A phenylalanine in a loop stands out at this binding site, flanked by helices and a largely nonpolar patch of strands. It belongs to the target, a nuclear transport factor 2 family protein from Mycobacterium sp. URHB0044. The binder is a 121-residue nanobody.

Target sequence: MGTTGWTEMSIDQTVTDYFSAVENGDFDALDRIYDANVRIWHNFSGATQPRDVNIDTLRQVSEEGSLNYAVLERRIVGDRVIQRHNVHFTSRAGATVTMPAAIFITVDNGRITEIDEYVDGAQASNVLTRLR

Starting nanobody: QVQLQESGGGLVQAGGSLRLSCAASGRIYMVLRMGWYRQAPGKERELVATISFFGLTDYADSVRGRFTIARDNAKNTVYLQMNSLNPEDTAVYYCNAAIQLVDRLGSYDYWGQGTQVTVSS

This is the structural model for those sequences.
């Protein structure tokens, strides 16, 4: 009971460092923040990525533009962070798209062990509706 | 492995419209970029339009304002709506995608087999 506040501050800092590393393209930091056996899943994929595959995906995304996360709400429940945020992607030409999302992150001993993210792609869907 | 299947080509009179589709199938984590290229007889393959995973588009000048590219990320499918077609749009249209596979590093470019679009005057 006396260590609960310290554990929550450590979990919060780990997740804050994770988003900073993504935003800054600091893939060496991601390699340290991710557990060796981390599992990363998004609602737009049919499969879970291991650590090195996810970092490579983020590297490729960073070459097309930049990601920025606007946190709307974060809660810590045990070893998990539950967060609602907006993902902003800005292309090299300066065009921006915003995708609302919810993310669940499990932290163990200062390392991320699991990410589940639900991303709303409604802007692309609106264009498809107009093409119908 | 990965397959890109185009559909929607055909014969249309000038001023008409066609809609192409291309669906990617396989063990796919993410399709980073999808697009359409075309090749007319005796010419090099040229870019028509691309769309990023995040929905950002780019068009060749010759089609801007007439063609619209869109994608459905849940279906790994890209569409090309072609309006105000003219005979110079006659070509084989190829789907292209940069695909991140499950359990592998890197993305790979894949091509469809092509669909013929013929615009008569």
């Amino acid at each position: 009971m006396g260590t609960t506040g310290w554990t929550e501050m450590s979990i919060d800092q780990t997740v804050t460092d994770y988003f900073s590393a993504v935003e800054n393209g600091d893939f060496d930091a991601l390699d340290r923040i991710y557990d060796a056996n981390v599992r990363i899943w998004h609602n737009f994929s049919g499969a879970t990525q291991p650590r090195d595959v996810n970092i490579d995906t983020l590297r490729q995304v960073s070459e097309e533009g930049s990601l920025n996360y606007a946190v709307l709400e974060r809660r810590i429940v045990g070893d998990r962070v539950i967060q609602r945020h907006n993902v902003h992607f800005t292309s090299r030409a300066g065009a921006t798209v915003t995708m609302p999302a919810a993310i669940f992150i499990t932290v163990d001993n200062g390392r991320i062990t699991e990410i589940d993210e639900y991303v709303d792609g409604a802007q692309a869907s609106n264009v498809l509706t107009r093409l119908r | 492995q990965v397959q890109l299947q185009e559909s929607g080509g055909g014969l249309v009179q000038a001023g008409g419209s066609l809609r192409l589709s291309c669906a990617a199938s396989g063990r796919i984590y993410m399709v980073l970029r999808m697009g359409w290229y075309r090749q007319a007889p005796g010419k090099e393959r040229e870019l028509v339009a691309t769309i990023s995973f995040f929905g950002l588009t780019d068009y060749a000048d010759s089609v801007r304002g007439r063609f619209t590219i869109a994608r459905d990320n849940a279906k790994n499918t890209v569409y090309l709506q072609m309006n105000s077609l003219n005979p110079e749009d006659t070509a084989v249209y190829y789907c292209n995608a940069a695909i991140q596979l499950v359990d592998r590093l890197g993305s790979y470019d894949y091509w469809g087999q092509g669909t013929q679009v013929t615009v008569s005057s």

That phenylalanine is target Phe44. The nanobody meets the site with its three binding loops, CDR1 to CDR3, and part of its framework. Numbering is sequential along each chain, not by an antibody scheme. Each round mutates the template, meaning the best nanobody so far. All structures and changes in binding come from computation, not experiment.

## Round 1: positions 30 and 54

Q: Binder Met30 touches target Phe44, while binder Phe54 nestles among target Val61, Leu67, Phe89, Val97 and Met99. Are Met30 to Arg and Phe54 to Leu likely to make the binder stickier?

A: No, it is predicted to be far less sticky, and no reliable pose emerges. A charge beside Phe44 or an underfilled hydrophobic pocket could be responsible.

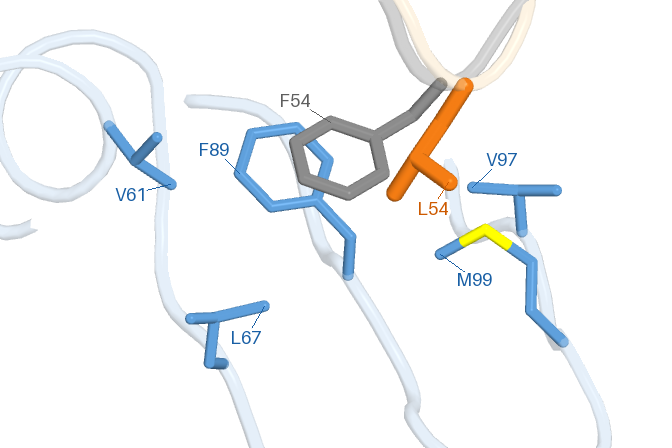
Phe54 to Leu is overlaid on the starting pose, old side chain gray and new orange, with target Val61, Leu67, Phe89, Val97 and Met99 in blue. Only one of the repeated predictions is pictured each time, with dashes for its possible hydrogen bonds; a bond that most other predictions lack is treated as absent in the text.

## Round 2: positions 32 and 52

Q: Binder Leu32 rests against target Gln60, and binder Ser52 grazes target Glu64. Is pairing Leu32 to Asp with Ser52 to Val harmful or helpful to the complex?

A: Very harmful, by prediction. The variant cannot be placed with confidence. Its aspartate might repel target Glu64, though the valine could also contribute.

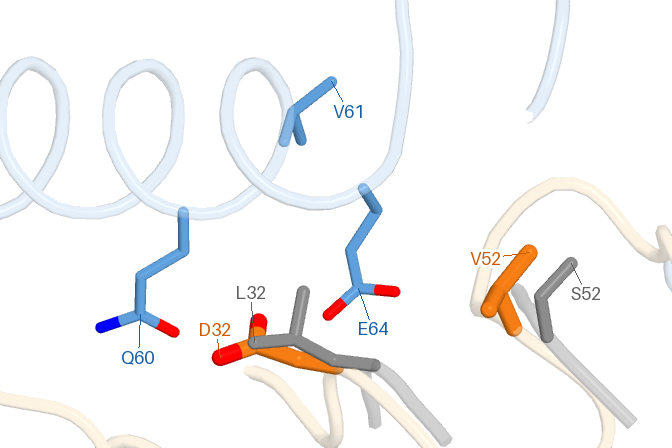
Leu32 to Asp and Ser52 to Val appear with target Gln60, Val61 and Glu64.

## Round 3: positions 56 and 107

Q: In CDR2, Leu56 contacts target Phe89, Ser91 and Ala95; in CDR3, Ser107 hydrogen-bonds to target Gln60. With Leu56 to Ile and Ser107 to Met, would binding be weaker or stronger than the template's?

A: Stronger, the prediction says, and both mutations are kept. Ile56 adds target Val97, Met107 trades the hydrogen bond for packing against Gln60, and binder Leu32 gains target Glu64. Better nonpolar fit may explain the gain, but neither mutation can take sole credit.

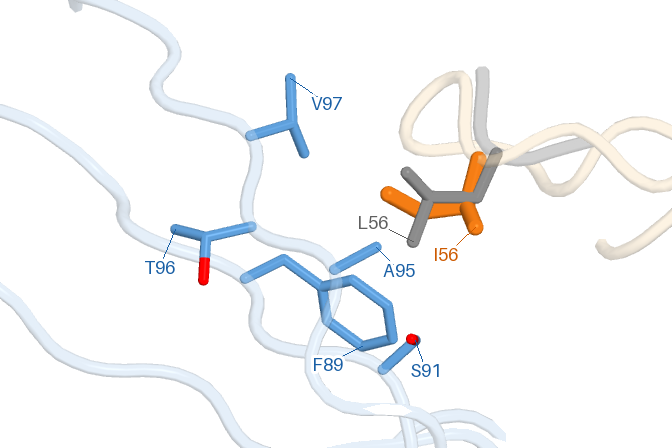
Leu56 to Ile is shown beside target Phe89, Ser91, Ala95 and Val97.

## Round 4: positions 51 and 99

Q: Neither Ile51 in CDR2 nor Ile99 in CDR3 consistently touches the target. Would a variant with Ile51 to Val and Ile99 to Val bind less well than the template?

A: No, it is predicted to bind better, and it becomes the template. Neither valine makes lasting contact either, so the contacts leave this gain unexplained.

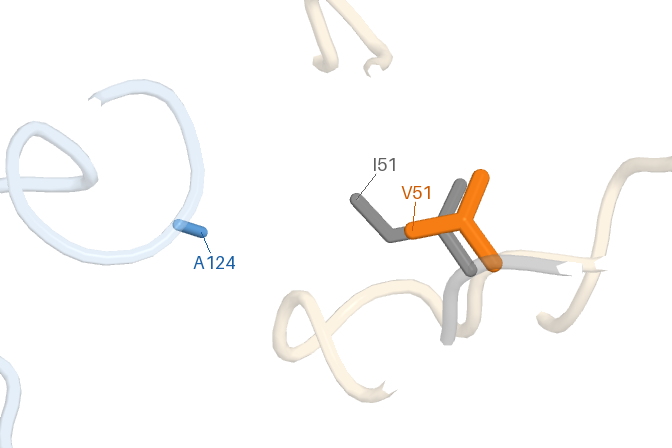
Ile51 to Val is drawn with target Ala124.

## Round 5: position 105

Q: Leu105 in CDR3 lies against Asp52, Val53 and Asp56 on a target helix. Should I prioritize Leu105 to Gly when choosing binders to make?

A: No, deprioritize it; predicted binding falls. Glycine only brushes target Val53 and Asp56. Binder Tyr29 picks up target Phe44 and Thr57, apparently too little to offset the missing side chain.

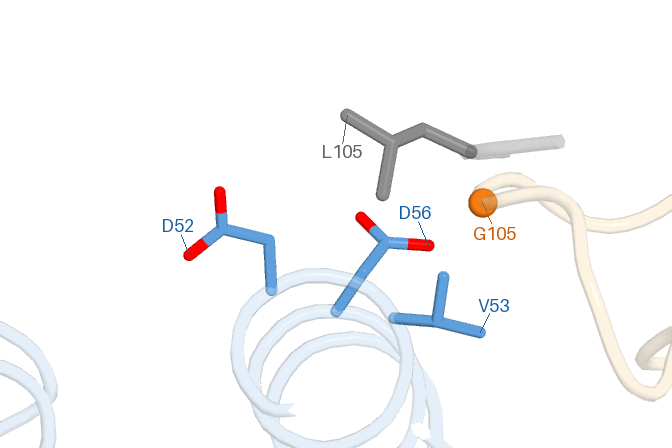
Leu105 to Gly appears beside target Asp52, Val53 and Asp56.

## Round 6: positions 56 and 107

Q: Binder Ile56 covers target Phe89, Ser91, Ala95 and Val97, and binder Met107 meets target Gln60. Are Ile56 to Met and Met107 to Tyr likely to make the binder stickier?

A: No, it is expected to be less sticky. The contacts persist, and Met56 even adds target Thr96, so they do not explain the loss. Methionine's flexibility or tyrosine's bulk may carry a cost.

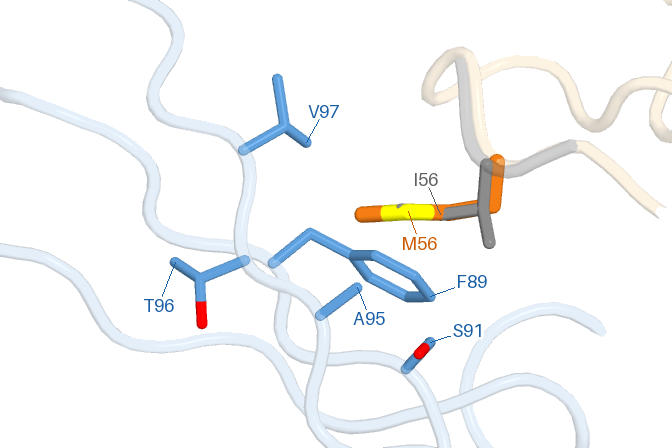
Ile56 to Met is shown with target Phe89, Ser91, Ala95, Thr96 and Val97.

## Round 7: positions 100 and 105

Q: In the current CDR3, Gln100 touches target Val53, and Leu105 spans target Asp52, Val53 and Asp56. Is Gln100 to Pro with Leu105 to Gly harmful or helpful?

A: Harmful, as computed. Pro100 contacts target Thr57, Gly105 loses hold of the helix, and binder Arg19 drops its hydrogen bond to the backbone of target Leu131. The glycine is unfavorable alone, so proline's share is unclear.

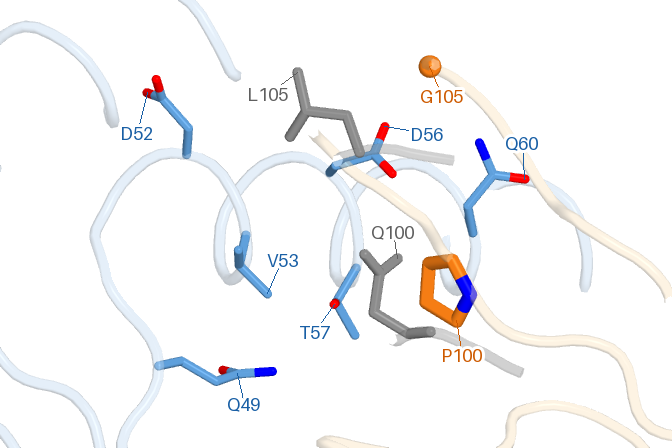
Gln100 to Pro and Leu105 to Gly appear with target Asp52, Val53, Asp56 and Thr57.

## Round 8: positions 28 and 53

Q: Ile28 in CDR1 has no regular partner, whereas Phe53 in CDR2 leans on target Phe44. Would Ile28 to Tyr with Phe53 to Glu make binding weaker or stronger?

A: Much weaker, according to the prediction, which yields no dependable pose. Replacing an aromatic partner of Phe44 with a carboxylate is the plausible cause, although it is not tested alone.

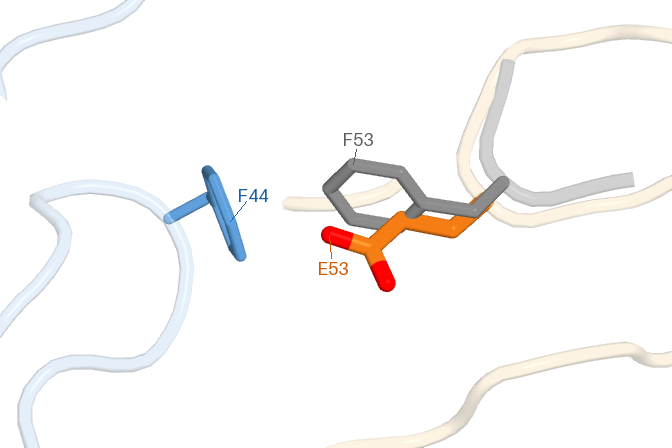
Phe53 to Glu is drawn next to target Phe44.

## Round 9: position 101

Q: Leu101 in CDR3 just skims target Val53. Would the Leu101 to Tyr variant bind less well than the template?

A: No, about as well in the model, and the template stays. Tyr101 hydrogen-bonds to target Gln49 through its backbone, which requires no particular side chain. Binder Tyr29 gains packing against target His42, Phe44 and Thr57, without evident benefit.

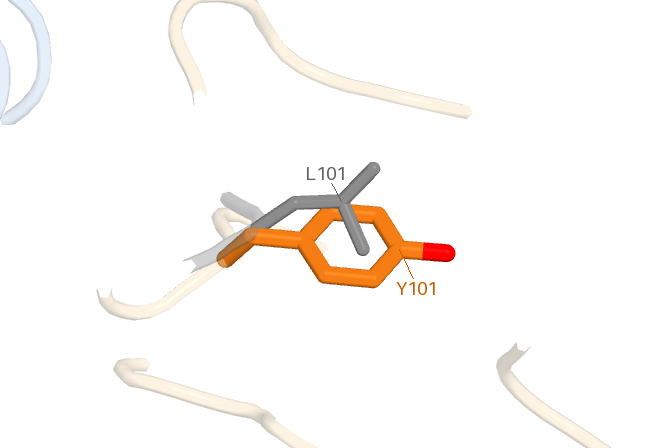
Leu101 to Tyr is shown with no target residue close enough to draw.

## Round 10: positions 106 and 107

Q: The backbone of binder Gly106 hydrogen-bonds to target Asp56, and neighboring Met107 rests on target Gln60. Should I prioritize Gly106 to Ile with Met107 to Leu?

A: No; predicted binding falls sharply. Leu107 still meets Gln60, but Ile106 hardly reaches Asp56, and binder Arg19 loses its bond to target Leu131. A branched residue may distort a loop shape that glycine permits.

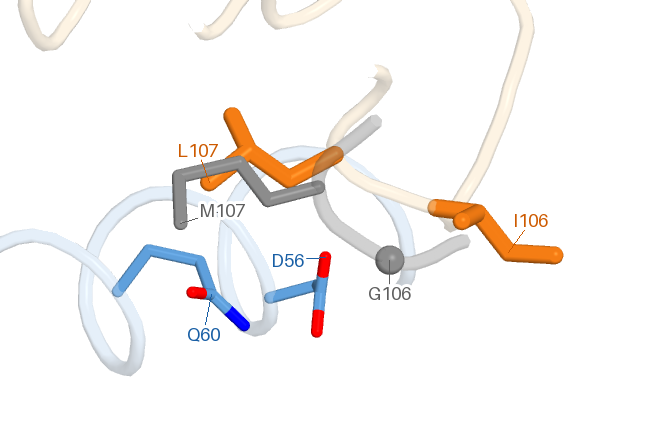
Gly106 to Ile and Met107 to Leu appear with target Asp56 and Gln60.

## Round 11: position 100

Q: Binder Gln100 sits against target Val53. Is Gln100 to Leu likely to make the binder stickier?

A: Yes, it is predicted to be stickier, and the mutation joins the template. Leu100 settles against target Thr57 and Gln60, while binder Tyr29 adds packing with target His42, Phe44 and Thr57. Leucine probably suits the carbon-rich parts of these polar helix residues.

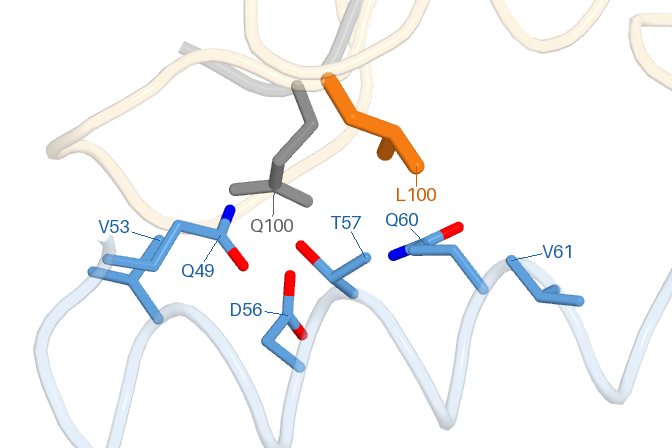
Gln100 to Leu is shown among target Val53, Asp56, Thr57 and Gln60.

## Round 12: position 105

Q: Binder Leu105 contacts target Asp52, Val53 and Asp56. Is Leu105 to Arg harmful or helpful to the complex?

A: Neither; it is computed to be roughly neutral, so leucine stays. Arg105 forms a salt bridge with target Asp52 and keeps Asp56, but gives up Val53. The charge pair may merely repay the lost nonpolar contact. Elsewhere, binder Phe54 touches target Leu67, and binder Arg19 nears the like-charged target Arg132.

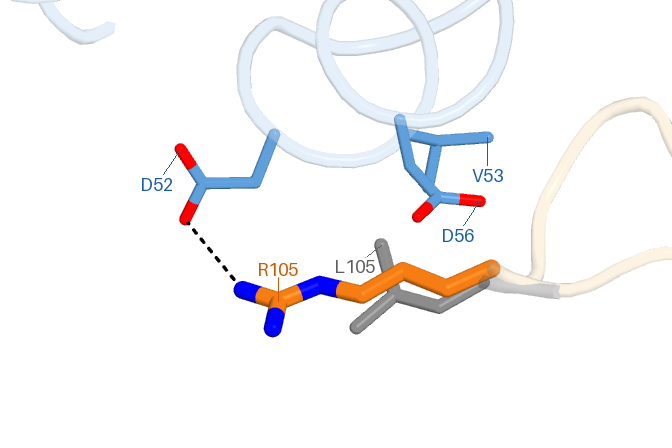
Leu105 to Arg is drawn with target Asp52, Val53 and Asp56.

## Round 13: position 106

Q: Binder Gly106 holds target Asp56 by a backbone hydrogen bond. Would the Gly106 to Arg variant bind more weakly than the template, or more strongly?

A: Far more weakly, by prediction. The backbone bond survives, but binder Leu105 loses target Asp52. Even a positive side chain fares poorly beside this acidic patch, suggesting that glycine's smallness or backbone freedom matters.

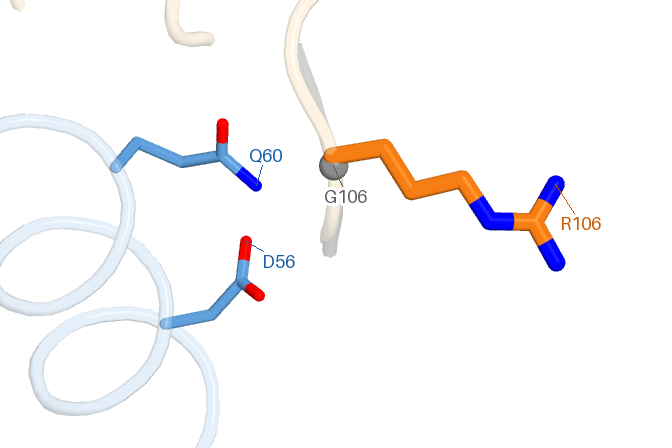
Gly106 to Arg appears beside target Asp56 and Gln60.

## Round 14: positions 30 and 102

Q: Binder Met30 and Val102 touch target Phe44 and Ala47, respectively. Would a variant with Met30 to Tyr and Val102 to Gln bind less well than the template?

A: Yes, it is expected to bind much less well. Both contacts remain, and Tyr30 adds target Thr57 and Val61. However, binder Tyr29 shifts its packing from target His42, Phe44 and Thr57 to Ala47 and Thr48. The new ring may displace its neighbor, though Gln102 could share responsibility.

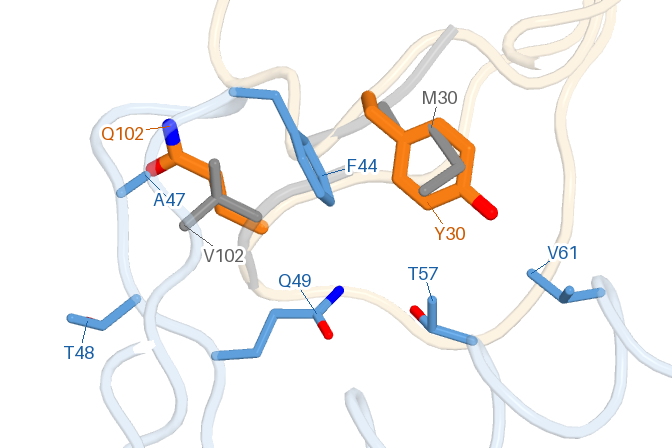
Met30 to Tyr and Val102 to Gln are shown with target Phe44, Ala47, Thr57 and Val61.

## Round 15: positions 56 and 100

Q: Binder Ile56 lies on target Phe89, Ser91, Ala95 and Val97, and binder Leu100 on target Thr57 and Gln60. Should I prioritize Ile56 to Leu with Leu100 to Ser?

A: No; modelled binding falls. Leu56 loses Ser91, and Ser100 exchanges packing for a hydrogen bond to Thr57. The lost coverage probably outweighs the extra contacts made by binder Leu32 and Phe54.

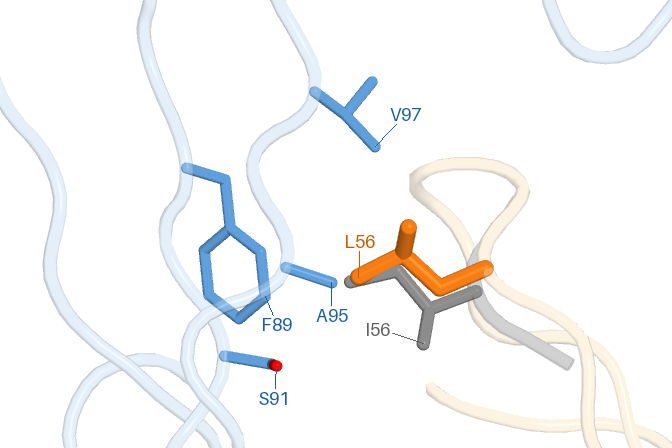
Ile56 to Leu is drawn with target Phe89, Ser91, Ala95 and Val97.

## What the target wants

The best design comes from round 11 and is predicted to bind far better than the start, with a confidently modelled interface. It carries Ile51 to Val, Leu56 to Ile, Ile99 to Val, Gln100 to Leu and Ser107 to Met.

Final nanobody: QVQLQESGGGLVQAGGSLRLSCAASGRIYMVLRMGWYRQAPGKERELVATVSFFGITDYADSVRGRFTIARDNAKNTVYLQMNSLNPEDTAVYYCNAAVLLVDRLGMYDYWGQGTQVTVSS

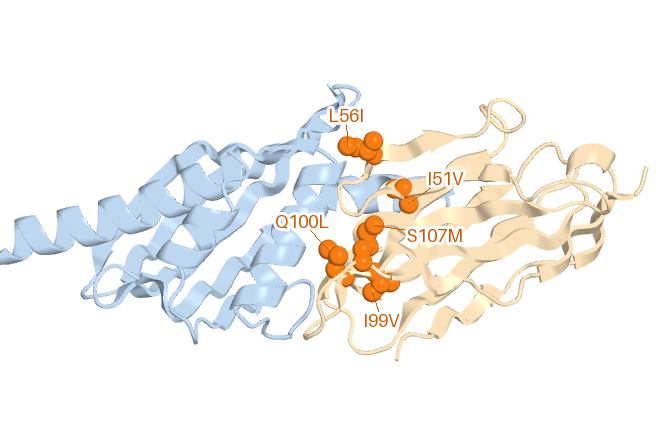
The final complex shows the target in pale blue and the binder in pale orange, with mutated side chains as orange spheres.

The predictions favor aromatic and nonpolar side chains around target Phe44, supplied by binder Tyr29, Met30 and Phe53. On the strands around target Phe89, they favor an aromatic ring at binder position 54 and a branched isoleucine at 56. The unchanged framework covers target Val127, Leu128 and Leu131, and binder Arg33 pairs with target Glu64.

Along the target helix bearing Asp56 and Gln60, they favor a CDR3 with leucine at 100, a sizeable side chain such as leucine or arginine at 105, and glycine at 106. Binder Ile56 and Met107 are supported as a pair, as are Val51 and Val99.

The predictions argue against stripping the side chain from binder position 105 or adding one at 106. Paired mutations also suggest avoiding charge at 30, 32 and 53, and a bulky ring at 30. An added contact or salt bridge does not by itself improve predicted binding.